# Antibody variants against the RNA-binding protein KhpA

The target was the RNA-binding protein KhpA from Verrucomicrobiota.

Target sequence: MQEFLEHVLPLLIDYPEDMVLTKQTSGKRTTFHLKVRQTDVGKVIGKHGQTIVAIRNLLSASAARHGEKAQLEIVE

Starting antibody Fv, numbered sequentially along each chain: VH: QVQLVQSGAEVKKPGSSVKVSCKASGYISSLSVISWVRQAPGQGLEWIGGILLVNSEPNYNAKFQGRVTITVDKSTTTAYMELSSLRSEDTAVYFCARTDYSTDITGMDVWGQGTTVTVSS VL: DIQMTQSPSSLSASVGDRVTITCKASQSIFKNLAWYQQKPGKAPKFLIYAASSLYSGVPDRFSGSGSGTDFTLTISSLQPEDFATYFCQQNLGLPLTFGQGTKLEIK

The predicted pose of the binder on its target:
Amino acid sequence: MQEFLEHVLPLLIDYPEDMVLTKQTSGKRTTFHLKVRQTDVGKVIGKHGQTIVAIRNLLSASAARHGEKAQLEIVE
Amino acid sequence: QVQLVQSGAEVKKPGSSVKVSCKASGYISSLSVISWVRQAPGQGLEWIGGILLVNSEPNYNAKFQGRVTITVDKSTTTAYMELSSLRSEDTAVYFCARTDYSTDITGMDVWGQGTTVTVSS
Amino acid sequence: DIQMTQSPSSLSASVGDRVTITCKASQSIFKNLAWYQQKPGKAPKFLIYAASSLYSGVPDRFSGSGSGTDFTLTISSLQPEDFATYFCQQNLGLPLTFGQGTKLEIK
């Protein structure tokens, strides 16, 4: 899950050097917190949220294969 | 705790334009999209378009492309929807609604009270 | 466009009944489905996201299920305040589209 986000998210943005990805795990739930430069936030979200929804769908599907849940939150 | 407050009812003639406002009060994440959804009398819900607050990028339902303009004033956190070349079938209640893409909660979780637009000859 | 079709268009039920409303998508939307409740003269109220996740503050008698093309909203024990019209909505693709609605009448 983390490795997937660390490979894909930098490809979407202009300033990957400013990206911060952290995680918190509680039981079978992992929450990732993403911070990017403000000018890159729209690139992560995509048109009407389509990009971030696709990323979240893949993350959720990966977690579900192992009986887990994963969430991605974007921090401003 | 966030509220969306819309401008008041409008009565318009065919061929004219209407501009509806939607002001966010309280905290609203810039990762939010403000959508516009309409409901004709006795009918269902129809998505018109939306605007991502962080970059003011609008997206429109192709059905309305060319007649609708969605904008936002970030200083007042107020979204606007302008519909031109009005027809009688544009008579509806127009809602604004927020989707917050900062979290996995993917839905329109906050709605304005609605603005009735009546188009009559 | 992704078309959303609800069944039934309307139904009547008694307090305490178990009610099931279905929603079909014209193509797979995975779990990208939301449910809303709308009472006459009011804005829609958000109930369920991601097909089965209950929004904060929504009573647990509401539940959602399904993935792909077939989805269900269930009210396990109908209450008088559940009189409303219910809408499903896909959020996989643009334009965002709603089902035509299901009017639930309580006697």

Every structure and every effect on binding described here was predicted by computation rather than measured.

## Heavy S30K

The heavy S30K variant ranked about level with the starting design, which served as the reference. In CDR-H1, the serine had formed a hydrogen bond with target E76, whereas lysine only grazed it despite their opposite charges. Heavy D104 also lost its hydrogen bond to the target L72 backbone. The mutation was not kept.

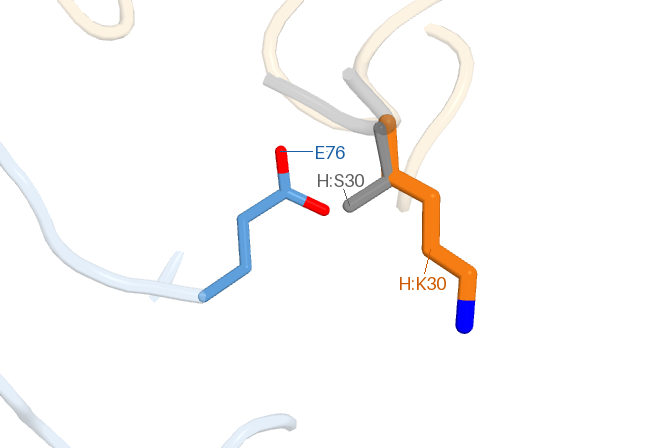
Heavy S30K beside target E76, with the old side chain in gray, the new one in orange and the target in blue. In every panel, a dashed line is a polar contact in that particular model; the text goes by what most predictions agree on, which may be fewer bonds.

## Heavy L31I and light N32H

Pairing heavy L31I with light N32H left predicted affinity essentially unchanged, and the reference stood. Isoleucine in CDR-H1 kept the leucine's contacts with target V41 and I74 and exchanged E76 for I45. In CDR-L1, a hydrogen bond to target N57 gave way to histidine packing against V53, while heavy D104 lost its bond to target L72. Gains and losses may have balanced.

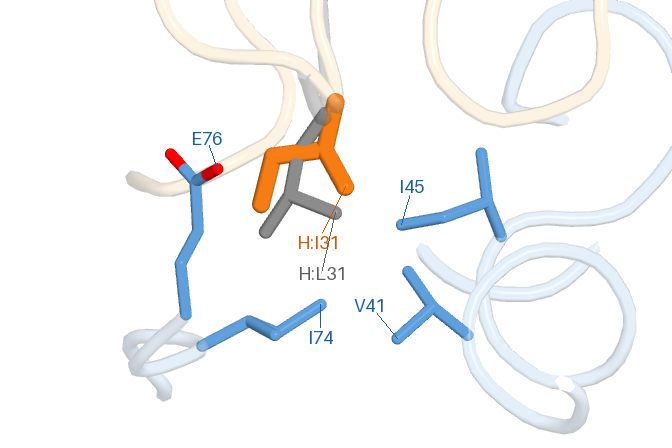
Heavy L31I among target V41, I45, I74 and E76.

## Heavy D104P and light F30N

A variant carrying heavy D104P and light F30N ranked alongside the reference and was set aside. Proline in CDR-H3 still lay against target R56 and Q71, but lacked the aspartate's salt bridge to R56 and hydrogen bond to L72. Neither residue at light position 30 made a steady contact. A new hydrogen bond from the light L92 backbone to target Q50, or the rigidity of proline, may have offset the losses.

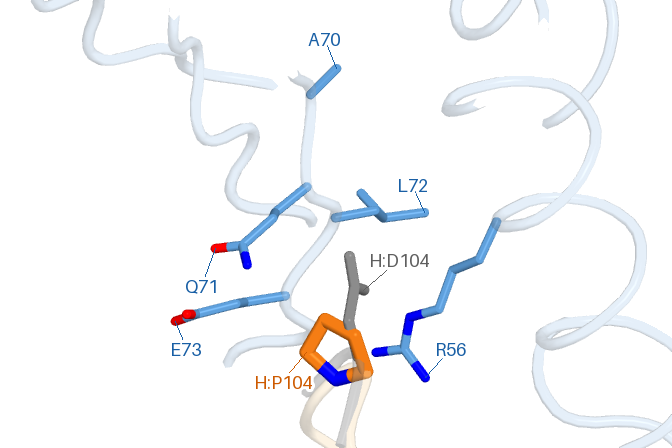
Heavy D104P with target R56, Q71, L72 and their neighbours.

## Light L94I

Light L94I made no appreciable difference to the ranking and was not retained. This CDR-L3 residue kept its contact with target H48 but lost Q50, and heavy V33, S35 and W47 all lost their contacts with H48. The contacts did not explain why this was tolerated.

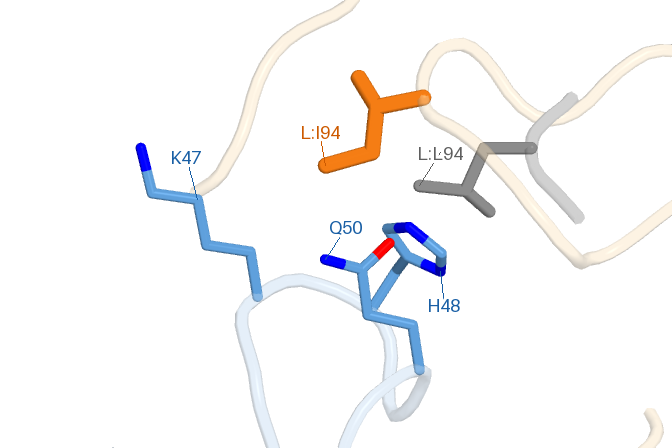
Light L94I near target K47, H48 and Q50.

## Heavy L31Y

With heavy L31Y, predicted affinity stayed about the same, and the reference was retained. Tyrosine added target I45 to the leucine's contacts with V41, I74 and E76. However, heavy S30 lost its hydrogen bond to target E76, and heavy D104 its packing against target R56. The site appeared to accommodate a ring without net benefit.

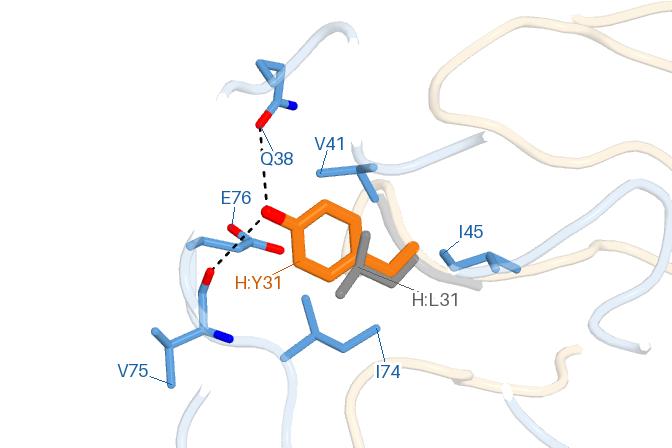
Heavy L31Y with target Q38, V41, I45, I74, V75 and E76.

## Heavy S29R and D104L

Heavy S29R together with heavy D104L ranked lower than the reference and was dropped. The CDR-H1 serine had formed a hydrogen bond with target E76, and the aspartate had engaged target R56 and L72 through polar bonds that a leucine side chain cannot make. The variant could not be placed reliably on the target, so its contacts were unknown, and neither mutation could be blamed alone.

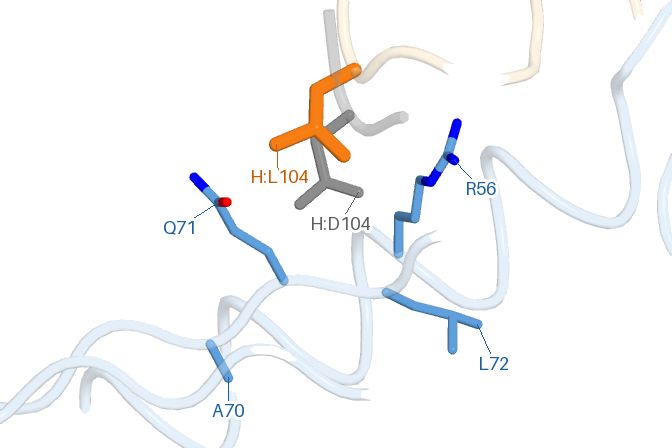
Heavy D104L with target R56, A70, Q71 and L72.

## Heavy L31I

On its own, heavy L31I ranked on a par with the reference and was not carried forward. Isoleucine rested against target I45 and I74, giving up V41 and E76. This largely hydrophobic patch, spanning a helix and a strand, seemed to accept either isomer.

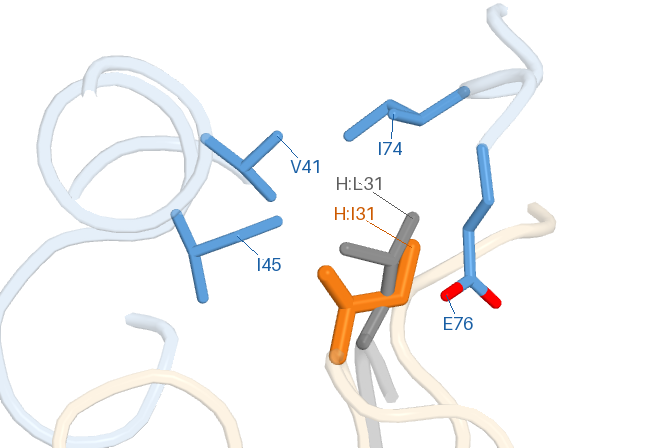
Heavy L31I beside target V41, I45, I74 and E76.

## Heavy S56D

Predicted affinity held steady with heavy S56D, leaving the reference in place. Neither serine nor aspartate at this CDR-H2 position touched the target consistently, so the added charge probably had no partner there.

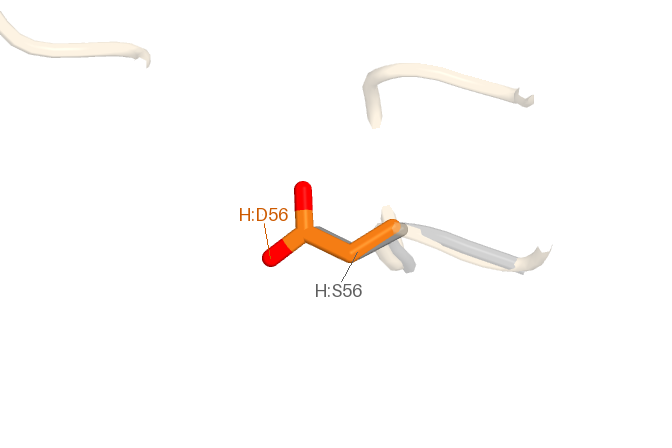
Heavy S56D, with no target residue near enough to be drawn.

## Heavy T99I

Heavy T99I ranked higher and became the new reference. The threonine in CDR-H3 had made no lasting target contact, whereas isoleucine just reached H48 in a target loop. So light a touch hardly explained the gain, although a slightly larger, nonpolar side chain may have better filled the space around the histidine.

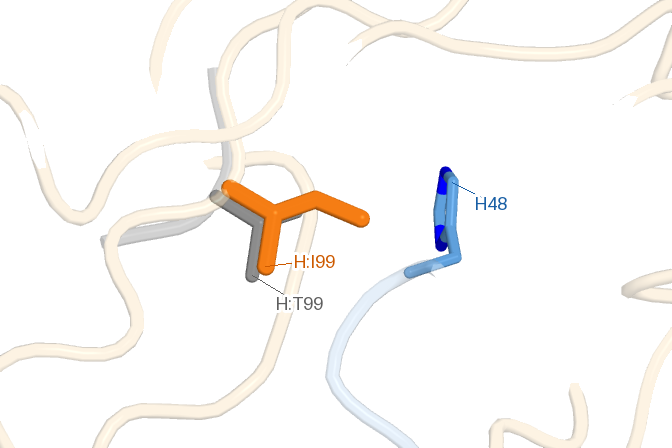
Heavy T99I next to target H48.

## Heavy L31A and T106L

Adding heavy L31A and T106L gave higher predicted affinity, and both joined heavy I99 in the reference. Alanine lay against target I45 in place of the leucine's contacts with V41, I74 and E76. In CDR-H3, the new leucine brushed target V53, as threonine had, and also R56. Heavy S30 gained a hydrogen bond to target Q38, while heavy T103 lost its packing against target E73. The smaller alanine may have let CDR-H1 settle differently, but neither mutation was tested separately.

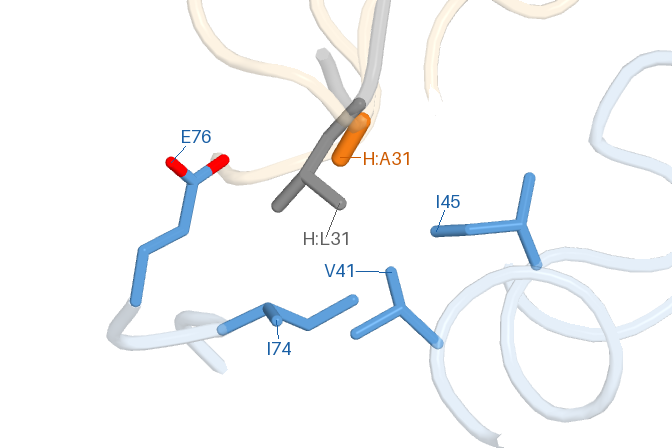
Heavy L31A among target V41, I45, I74 and E76.

## Heavy T103S

The ranking was much the same after heavy T103S, which was not adopted. Both residues formed a hydrogen bond to target R56 through the CDR-H3 backbone, which probably made the threonine's methyl group dispensable.

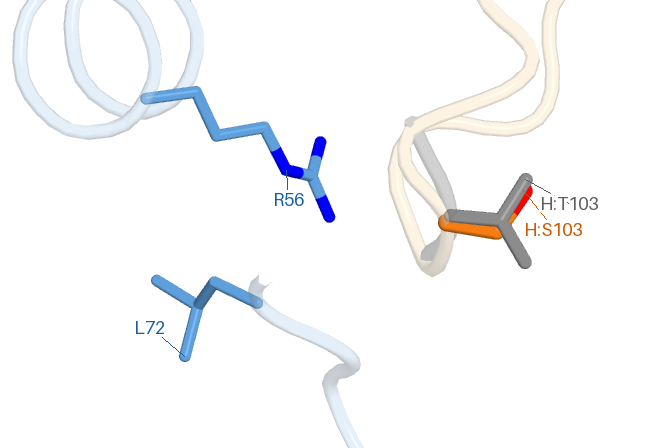
Heavy T103S near target R56 and L72.

## Heavy I99W

Predicted affinity was far lower with heavy I99W, so isoleucine stayed. Its slight contact with target H48 disappeared, and tryptophan found no steady replacement. The losses spread: heavy A31 parted from target I45, heavy V33 from target H48, and heavy D104 from the target L72 backbone. The bulky indole probably did not fit a space that suited isoleucine, and displaced the surrounding loops.

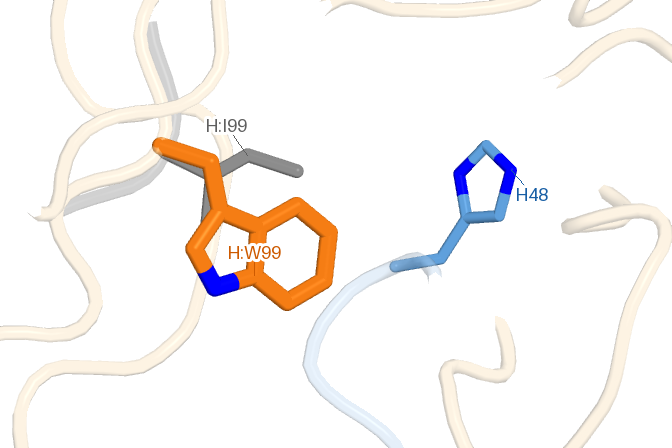
Heavy I99W with target H48.

## Heavy D104T

The heavy D104T variant ranked lower and was discarded. Threonine preserved the packing against target R56 and Q71, but not the salt bridge to R56 or the hydrogen bond to L72. Heavy N59 also lost contact with target K47. This single mutation suggested that the carboxylate mattered, although the earlier proline-containing variant showed that its loss could be tolerated in another setting.

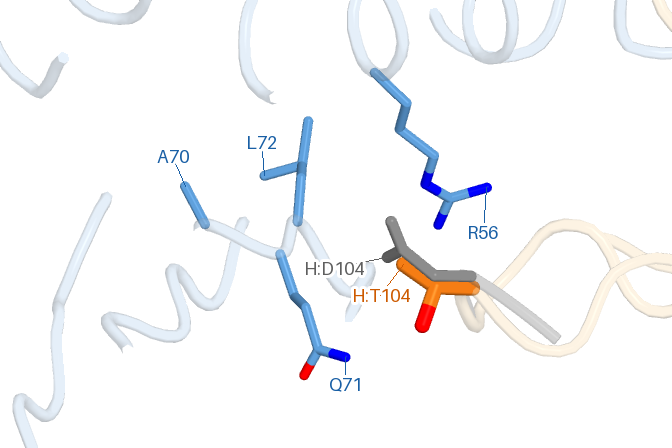
Heavy D104T beside target R56, A70, Q71 and L72.

## Heavy Y101H and D104G

Combining heavy Y101H with heavy D104G led to lower predicted affinity, and neither was kept. Histidine in CDR-H3 retained the tyrosine's contacts with target I45, G49 and I52 and its backbone hydrogen bond to R56. It lost the packing against target H48 and V53, along with the hydrogen bond to the H48 backbone. Glycine merely grazed target R56 and L72, without the aspartate's polar bonds, and heavy N59 separated from target K47 and H48. Either mutation could have contributed to the decline.

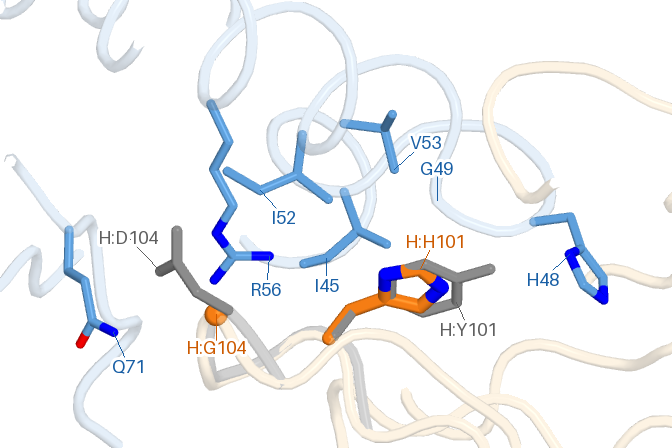
Heavy Y101H and D104G with target I45, H48, G49, I52, V53, R56 and Q71.

## Light F30L

With light F30L, the variant ranked higher and replaced the reference. Phenylalanine in CDR-L1 had made no steady target contact, but leucine settled against target N57, the helix residue also engaged by light N32. A branched aliphatic side chain may have fitted this surface better than the ring or the shorter, polar asparagine tried earlier.

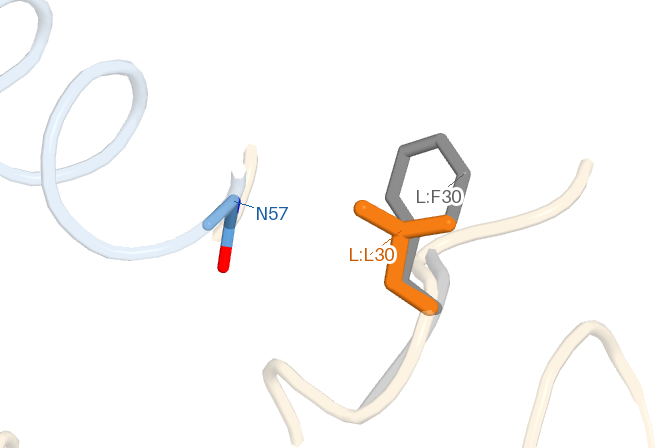
Light F30L beside target N57.

## The final design and what KhpA wants from a binder

The best design carried heavy L31A, T99I and T106L with light F30L. It ranked far higher than the start, and its interface was predicted with confidence.

Final sequence: VH: QVQLVQSGAEVKKPGSSVKVSCKASGYISSASVISWVRQAPGQGLEWIGGILLVNSEPNYNAKFQGRVTITVDKSTTTAYMELSSLRSEDTAVYFCARIDYSTDILGMDVWGQGTTVTVSS VL: DIQMTQSPSSLSASVGDRVTITCKASQSILKNLAWYQQKPGKAPKFLIYAASSLYSGVPDRFSGSGSGTDFTLTISSLQPEDFATYFCQQNLGLPLTFGQGTKLEIK

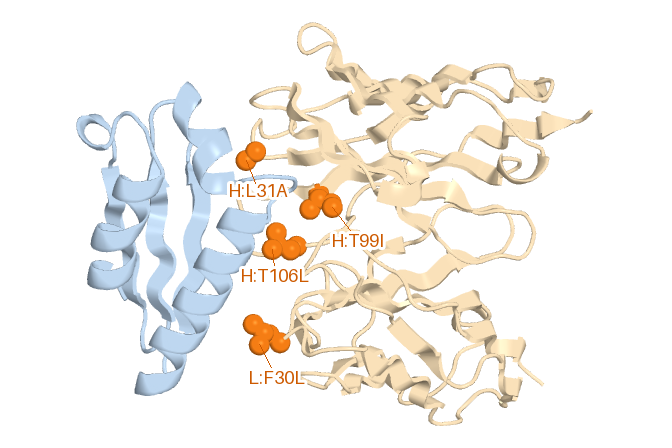
The final complex, with the target in pale blue, the binder in pale orange and the side chains that differ from the start as orange spheres.

The predictions favored an interface built around CDR-H3. Heavy Y101 laid its ring against target I45, H48, G49 and I52 and formed hydrogen bonds with H48, while acidic heavy D104 paired with target R56 and the L72 backbone. The backbone of heavy residues 101 to 103 also held target R56. Around this core, hydroxyl-bearing heavy Y27, S29 and S30 met target E76, and hydrophobic heavy V33 and W47 and light L94 and L96 surrounded target H48.

The predictions also favored medium-sized aliphatic side chains: isoleucine at heavy 99 and leucine at light 30. Heavy 31 accepted hydrophobic residues of several sizes, with alanine ranking best in combination with leucine at heavy 106. The changes to avoid were a bulky ring at heavy 99 and, in most settings tried, removal of the heavy D104 carboxylate, whether alone or alongside replacement of heavy S29 or Y101.